Substitutions in a nanobody designed against a DUF6916 protein

The target is a DUF6916 domain-containing protein from Undibacterium: MNLSAELFQDHLQTSFFIPVQPEEKLELTLNAIQIRPEDQSPYHQFSLFFLCSDELQLQQGSYLLQHSNLPDMQLFLVPVANSGQTYTYQASFTIEKSQLG

The starting nanobody, numbered sequentially along its chain, is: DVQLVESGGGLVQPGGSLRLSCAASGRTSSIYAMGWFRQAPGKAREFVVAIDRDGDTTDAVSLEGRFTISRDNAKNTVYLQINSLRPEDTAVYYCASTLYILYGAPAYEEFYDYWGQGTLVTVSS

Predicted structure:
Amino acid sequence: MNLSAELFQDHLQTSFFIPVQPEEKLELTLNAIQIRPEDQSPYHQFSLFFLCSDELQLQQGSYLLQHSNLPDMQLFLVPVANSGQTYTYQASFTIEKSQLG
Amino acid sequence: DVQLVESGGGLVQPGGSLRLSCAASGRTSSIYAMGWFRQAPGKAREFVVAIDRDGDTTDAVSLEGRFTISRDNAKNTVYLQINSLRPEDTAVYYCASTLYILYGAPAYEEFYDYWGQGTLVTVSS
């Protein structure tokens, strides 16, 4: 699996799931992708922003995220905003370009 | 690296109109998007409208299309046209810009790297 912003671009506004109980999953929607310009940087840097409208609030930490069209992945999520019962979580990536294919 | 200066705020009557300006300087060729946020007294800062490098605009749905952004590329300036002003539009209006490429909703403050000092719009009751 090649982790880059391109992997996620076709999955904007789709659901990702975090298992929180054996038969319970928290639903997150991929709402935005932020990509740092890379012209001369050796790093590919981007962030994913997920919305969750659930009473369960995630603490900062590493979570298994599942998607019907992507491999399972472990992402570090940081709560960055809330509005009413909608929470926004950010996952940030810094990847050396030499490690991308 | 980017400096933003807002102007054009002031006191207006309900139903009136106002045009705010935001002049950008510095690394302006690297700006991907510019937008406007506002903060009413005692409230969190909220998104109003943004325009990206391609001229595509996004506005907050709750504002009912009363807020229009435009850009003068020669002057590195964006404008916020505010029509049909209401007392609840009273706020400090902030210009913001980002050098980051954005996909999806541009409404998050975290997307914007540079902010102006703000300009106050007061709508008399």

All structures and substitution effects described here come from computational prediction, not from measurement.

The first step puts tryptophan in place of Tyr100 and serine in place of Ala105, both in the binder's CDR3 loop, and predicted affinity increases. Tryptophan gives up the tyrosine's hydrogen bond to target Arg36, but its broader ring still lies against Gln34, Ile35 and Arg36 and also reaches Gln45. Serine keeps the backbone hydrogen bond to target Asn31, while binder Ile101 settles against target Ile35 and Pro37. This variant becomes the baseline, the design on which further substitutions are made.

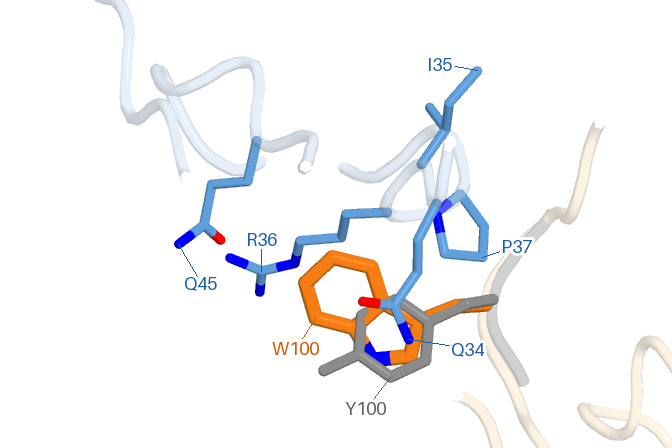
Tryptophan (new side chain, orange) in place of Tyr100 (old, gray), with target Gln34, Ile35, Arg36 and Gln45 (blue). Only one of the repeated predictions is pictured each time, with dashes for its possible hydrogen bonds; a bond that most other predictions lack is treated as absent in the text.

Phenylalanine in place of Leu102, with threonine in place of Ser105, is predicted to be neutral, so the baseline stands. Threonine adds packing against target Asn31, but phenylalanine only grazes Gln34, where leucine packed, and binder Ile101 loses its packing on Ile35. The gain and losses may offset each other.

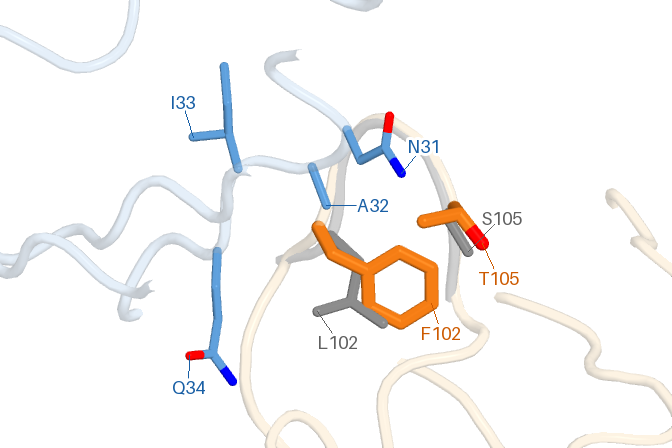
Threonine at 105 and phenylalanine at 102, with target Asn31 to Gln34.

When phenylalanine in place of Leu102 is paired with glycine in place of Tyr103, predicted affinity decreases sharply and no reliable binding arrangement emerges. Since the phenylalanine was tolerated in the preceding step, glycine is the likelier cause. It removes the side chain that rested on target Gln9 and Ile35, and may loosen the backbone that bonded to Ile33.

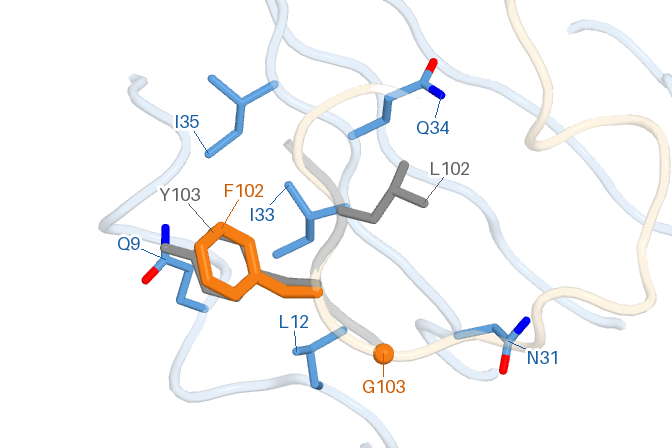
Glycine at 103 and phenylalanine at 102, with target Gln9, Ile33, Gln34 and Ile35.

The next step introduces tryptophan in place of Leu99, methionine in place of Gly104, alanine in place of Tyr108 and serine in place of Phe111. It is predicted to be strongly deleterious, leaving the binder's position uncertain. The discarded aromatic rings had covered target Ala32, Phe49 and Leu51, among others, and small side chains probably cannot do the same, although no single substitution can be blamed.

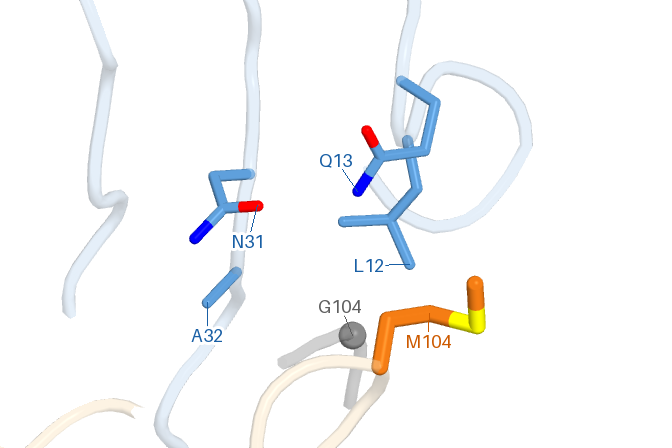
Methionine at 104, with target Leu12, Gln13, Asn31 and Ala32.

With phenylalanine in place of Tyr103, threonine in place of Gly104, threonine in place of Ser105 and lysine in place of Glu110, predicted affinity again decreases steeply, and the complex cannot be modelled with confidence. Gly104 lies close to target Leu12, Asn31 and Ala32, where a branched side chain may not fit. The charge reversal at 110, which had packed against target Val80, is another possible cause.

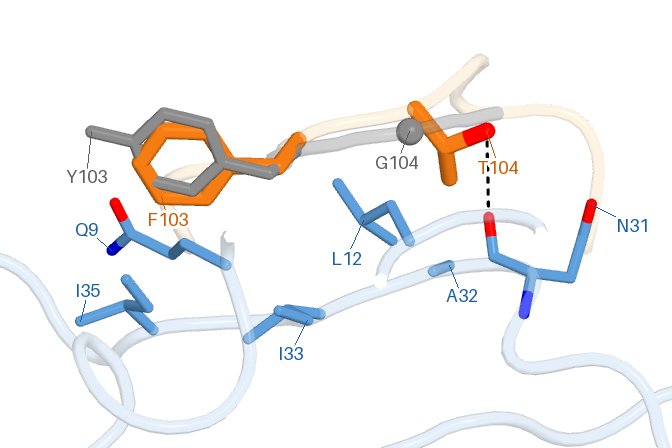
Phenylalanine at 103 and threonine at 104, with target Gln9, Leu12, Asn31 and Ile35.

Tyrosine in place of Trp100, threonine in place of Ile101, arginine in place of Leu102 and tryptophan in place of Tyr103 are together predicted to be highly deleterious. No dependable complex results. This segment had run along target Ile33 to Ile35, held by backbone hydrogen bonds and packing, and the added polarity and bulk may disturb that pairing.

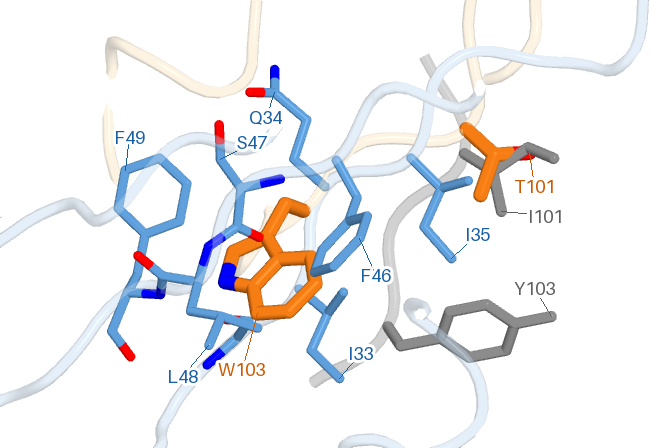
Tryptophan at 103 and threonine at 101, overlaid on the earlier complex, with target Ala32 to Ile35 and Phe49.

Isoleucine in place of Leu102, on its own, is predicted to be beneficial and gives a new baseline. The contacts do not explain this, since leucine packed against target Gln34 and isoleucine only brushes Ile33. Its beta-branched side chain may favor the extended backbone needed to pair with the target strand.

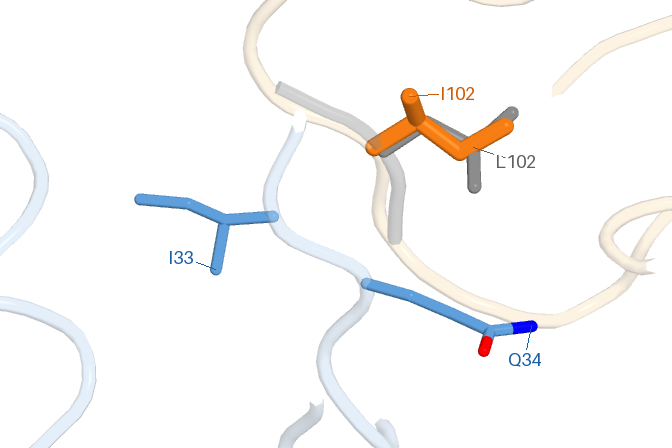
Isoleucine at 102, with target Ile33 and Gln34.

Predicted affinity under methionine in place of Ser105 and asparagine in place of Tyr108 decreases. Methionine preserves the backbone bond to target Asn31. The shorter asparagine, however, loses the tyrosine's hydrogen bond to Asn31 and its packing on Asn31, Ala32, Phe49 and Thr88, and binder Phe111 no longer packs on target Gln34.

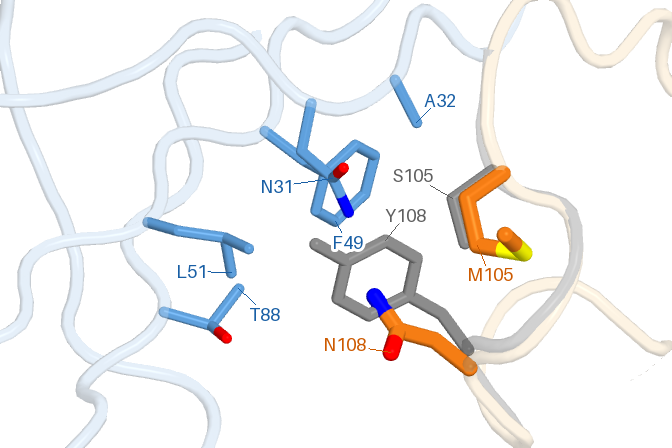
Asparagine at 108 and methionine at 105, with target Asn31, Ala32, Phe49 and Thr88.

Aspartate in place of Ala107 is predicted to be deleterious. Neither residue makes a stable contact with the target, but binder Ile101 loses its packing on target Ile35, which suggests that the charge acts indirectly through the shape of the loop.

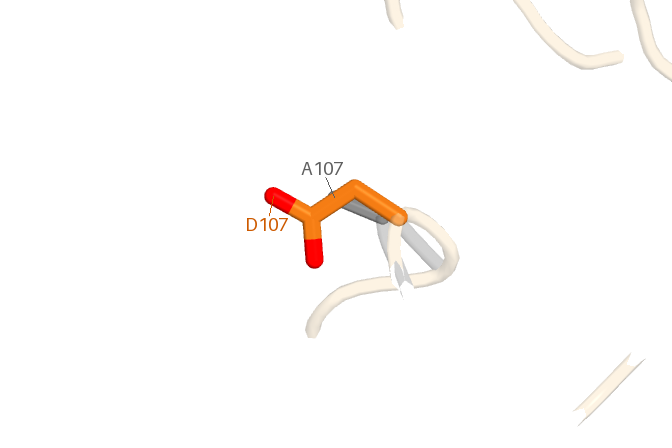
Aspartate at 107, with no target residue near enough to draw.

In the binder's CDR1, phenylalanine in place of Met34 leaves predicted affinity essentially unchanged and is not retained. Neither side chain engages the target.

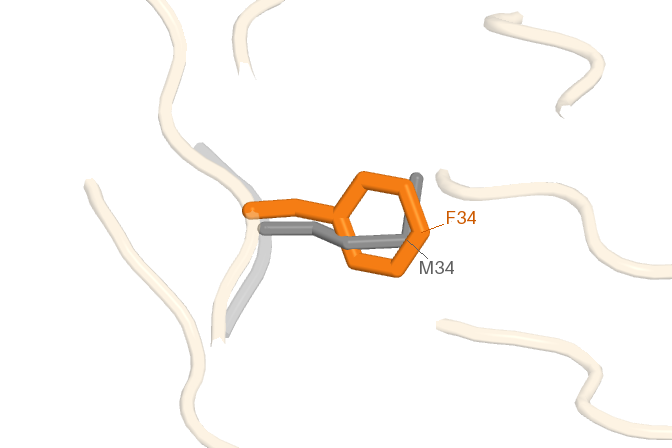
Phenylalanine at binder position 34, with no target residue in range.

Leucine in place of Ser105 is then combined with histidine in place of Tyr108, and predicted affinity decreases. Leucine loses the backbone bond to target Asn31. Histidine still hydrogen bonds to that residue but lacks the tyrosine's packing on Ala32, Phe49 and Thr88, so either substitution could be responsible.

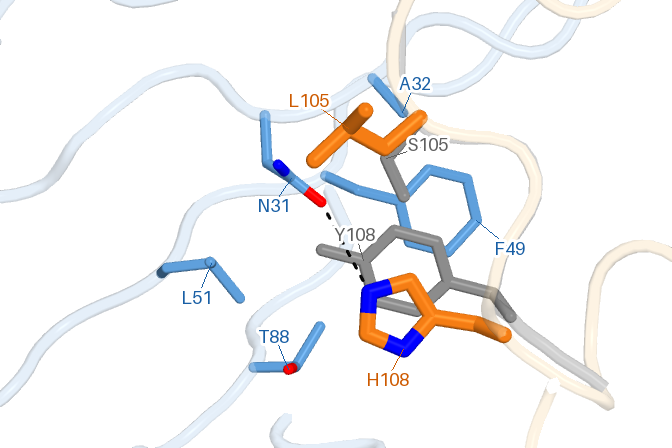
Histidine at 108 and leucine at 105, with target Asn31, Ala32, Phe49 and Thr88.

Methionine in place of Trp100, leucine in place of Ile101, histidine in place of Tyr103 and glutamine in place of Tyr108 bring a large decrease in predicted affinity, with no convincing placement of the binder. The original residues at 100, 101 and 103 all packed against target Ile35, and Tyr108 against Phe49, so the loop plausibly loses support at both nonpolar sites.

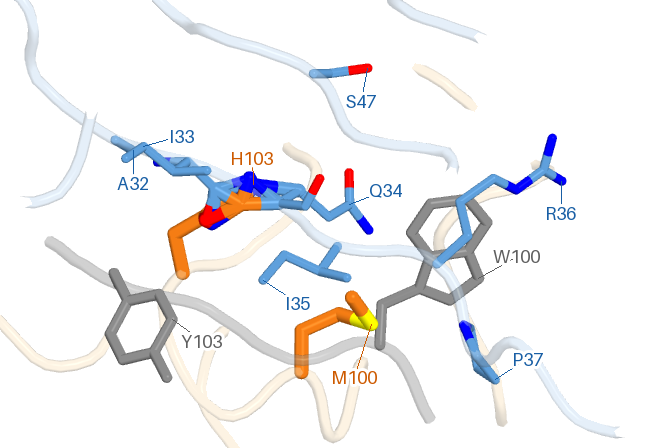
Histidine at 103 and methionine at 100, with target Ile33 to Pro37.

Restoring alanine in place of Ser105 is predicted to be deleterious. The backbone bond to target Asn31 persists, so the contacts offer no explanation, though the serine hydroxyl may help to stabilize the loop. The result suggests that serine contributed to the gain in the first step.

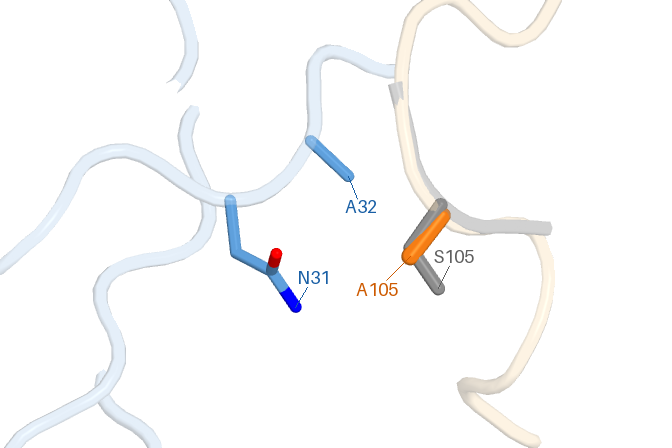
Alanine at 105, with target Asn31 and Ala32.

For serine in place of Gly104 together with aspartate in place of Tyr108, predicted affinity decreases greatly and the binding geometry becomes uncertain. Aspartate would bring a charge to the partly nonpolar surface around target Ala32 and Phe49, while serine may restrict a backbone turn that glycine allows.

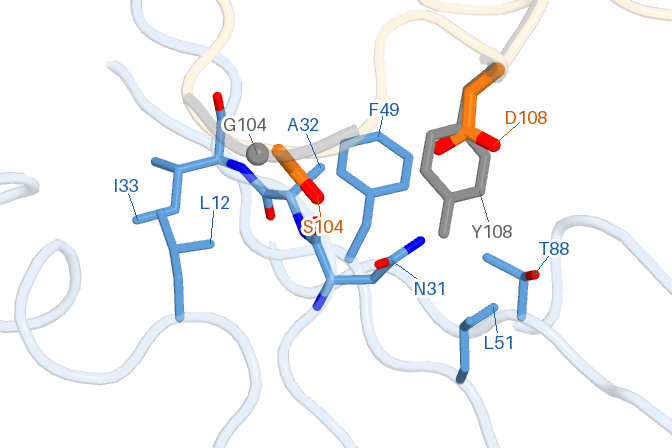
Aspartate at 108 and serine at 104, overlaid on the earlier complex, with target Leu12, Asn31, Ala32 and Phe49.

A step with aspartate in place of Thr98, proline in place of Leu99, lysine in place of Ser105 and glycine in place of Glu110 is predicted to be strongly deleterious. Lysine keeps the backbone bond to target Asn31, but binder Tyr108 loses its hydrogen bond to Asn31 and its packing on Ala32 and Thr88. Proline may constrain the base of the loop, although its effect cannot be separated from the others.

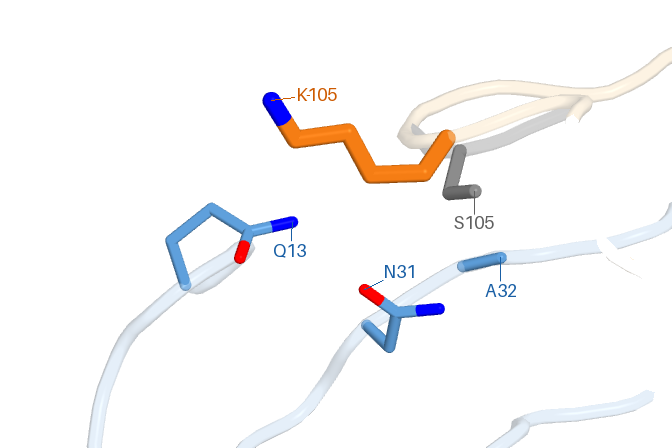
Lysine at 105, with target Gln13, Asn31 and Ala32.

Asparagine in place of Asp56 and glutamate in place of Thr58, both in CDR2, are next combined with leucine in place of Tyr103 and glycine in place of Glu110. Predicted affinity increases greatly, and all four pass into the baseline. Leucine retains the packing on target Gln9 and Ile35 and the backbone bond to Ile33, and binder Ile102 now packs on Gln34. The glutamate's light contact with target Val80 disappears, and Tyr108 moves from Asn31, Ala32 and Thr88 onto Val80 and Ala81. The tyrosine gave up the same contacts in the preceding step, so their loss alone does not decide the outcome. The CDR2 residues make no steady target contact, and the credit cannot be assigned to any one substitution.

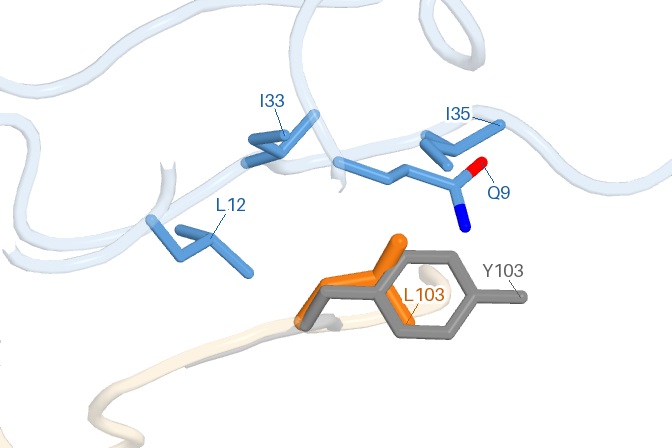
Leucine at 103, with target Gln9, Leu12, Ile33 and Ile35.

With phenylalanine in place of Ser29 in CDR1, aspartate in place of Thr98, tyrosine in place of Leu103 and lysine in place of Ser105, predicted affinity decreases sharply. Aspartate gains a hydrogen bond to target Gln34, and positions 103 and 105 keep their contacts. Binder Trp100 and Ile101 reach target Gln45 and Pro37, but Ile101 loses its packing on Ile35 and Ile102 its packing on Gln34, suggesting a poorer fit along the strand.

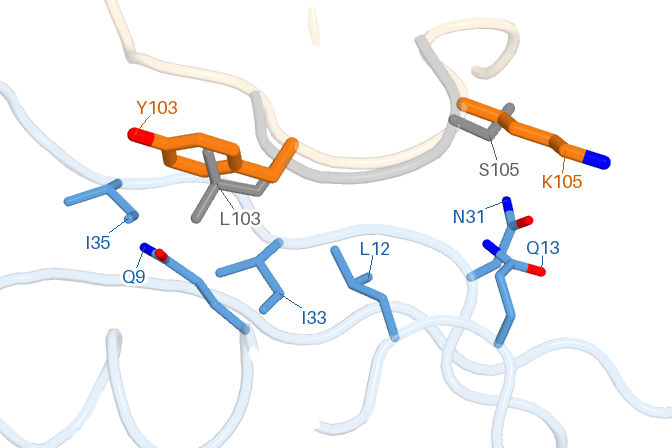
Tyrosine at 103 and lysine at 105, with target Gln9, Asn31, Ile33 and Ile35.

Phenylalanine in place of Leu99 and leucine in place of Trp100 are predicted to be neutral, and the baseline is kept. Position 99 still only grazes target Pro37, while leucine covers Gln34 and Arg36 but not Ile35. New packing of binder Ile101 on Pro37 and a hydrogen bond from Tyr108 to the target's Val80 backbone may compensate.

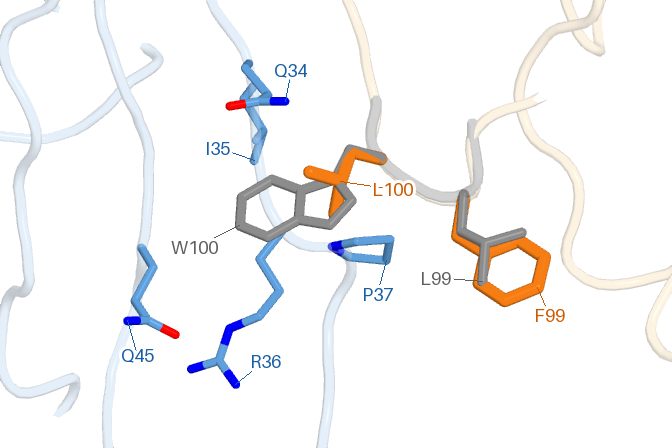
Leucine at 100 and phenylalanine at 99, with target Gln34 to Pro37.

The best design, with far higher predicted affinity than the starting nanobody and a confidently modelled interface, carries Asn56, Glu58, Trp100, Ile102, Leu103, Ser105 and Gly110: DVQLVESGGGLVQPGGSLRLSCAASGRTSSIYAMGWFRQAPGKAREFVVAIDRDGNTEDAVSLEGRFTISRDNAKNTVYLQINSLRPEDTAVYYCASTLWIILGSPAYEGFYDYWGQGTLVTVSS

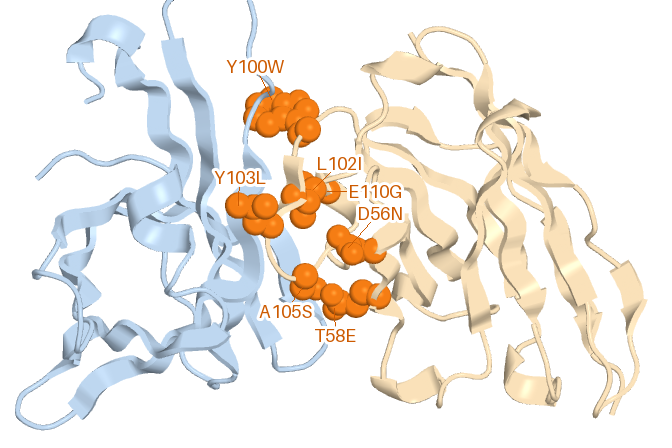
The final complex, with the target pale blue, the binder pale orange and the side chains that differ from the start as orange spheres.

Against this target, the predictions favor a CDR3 that pairs with the strand from Asn31 to Ile35, through backbone hydrogen bonds from binder positions 101, 103 and 105 to target Ile35, Ile33 and Asn31. They favor hydrophobic side chains along this stretch: tryptophan at 100 over target Gln34 to Arg36, with leucine tolerated alongside Phe99, isoleucine at 101 and 102, and leucine at 103 against target Gln9 and Ile35. Serine is preferred to alanine at 105. Aromatic rings at 108 and 111 cover target Phe49 and the nearby Ala32, Val80 and Ala81.

The predictions argue against aspartate at 107 and glycine at 103. Every variant that replaces Gly104 or Tyr108, or carries aspartate at 98 or a larger methionine, leucine or lysine at 105, also fares worse, although these substitutions appear only in combinations and their individual costs remain uncertain.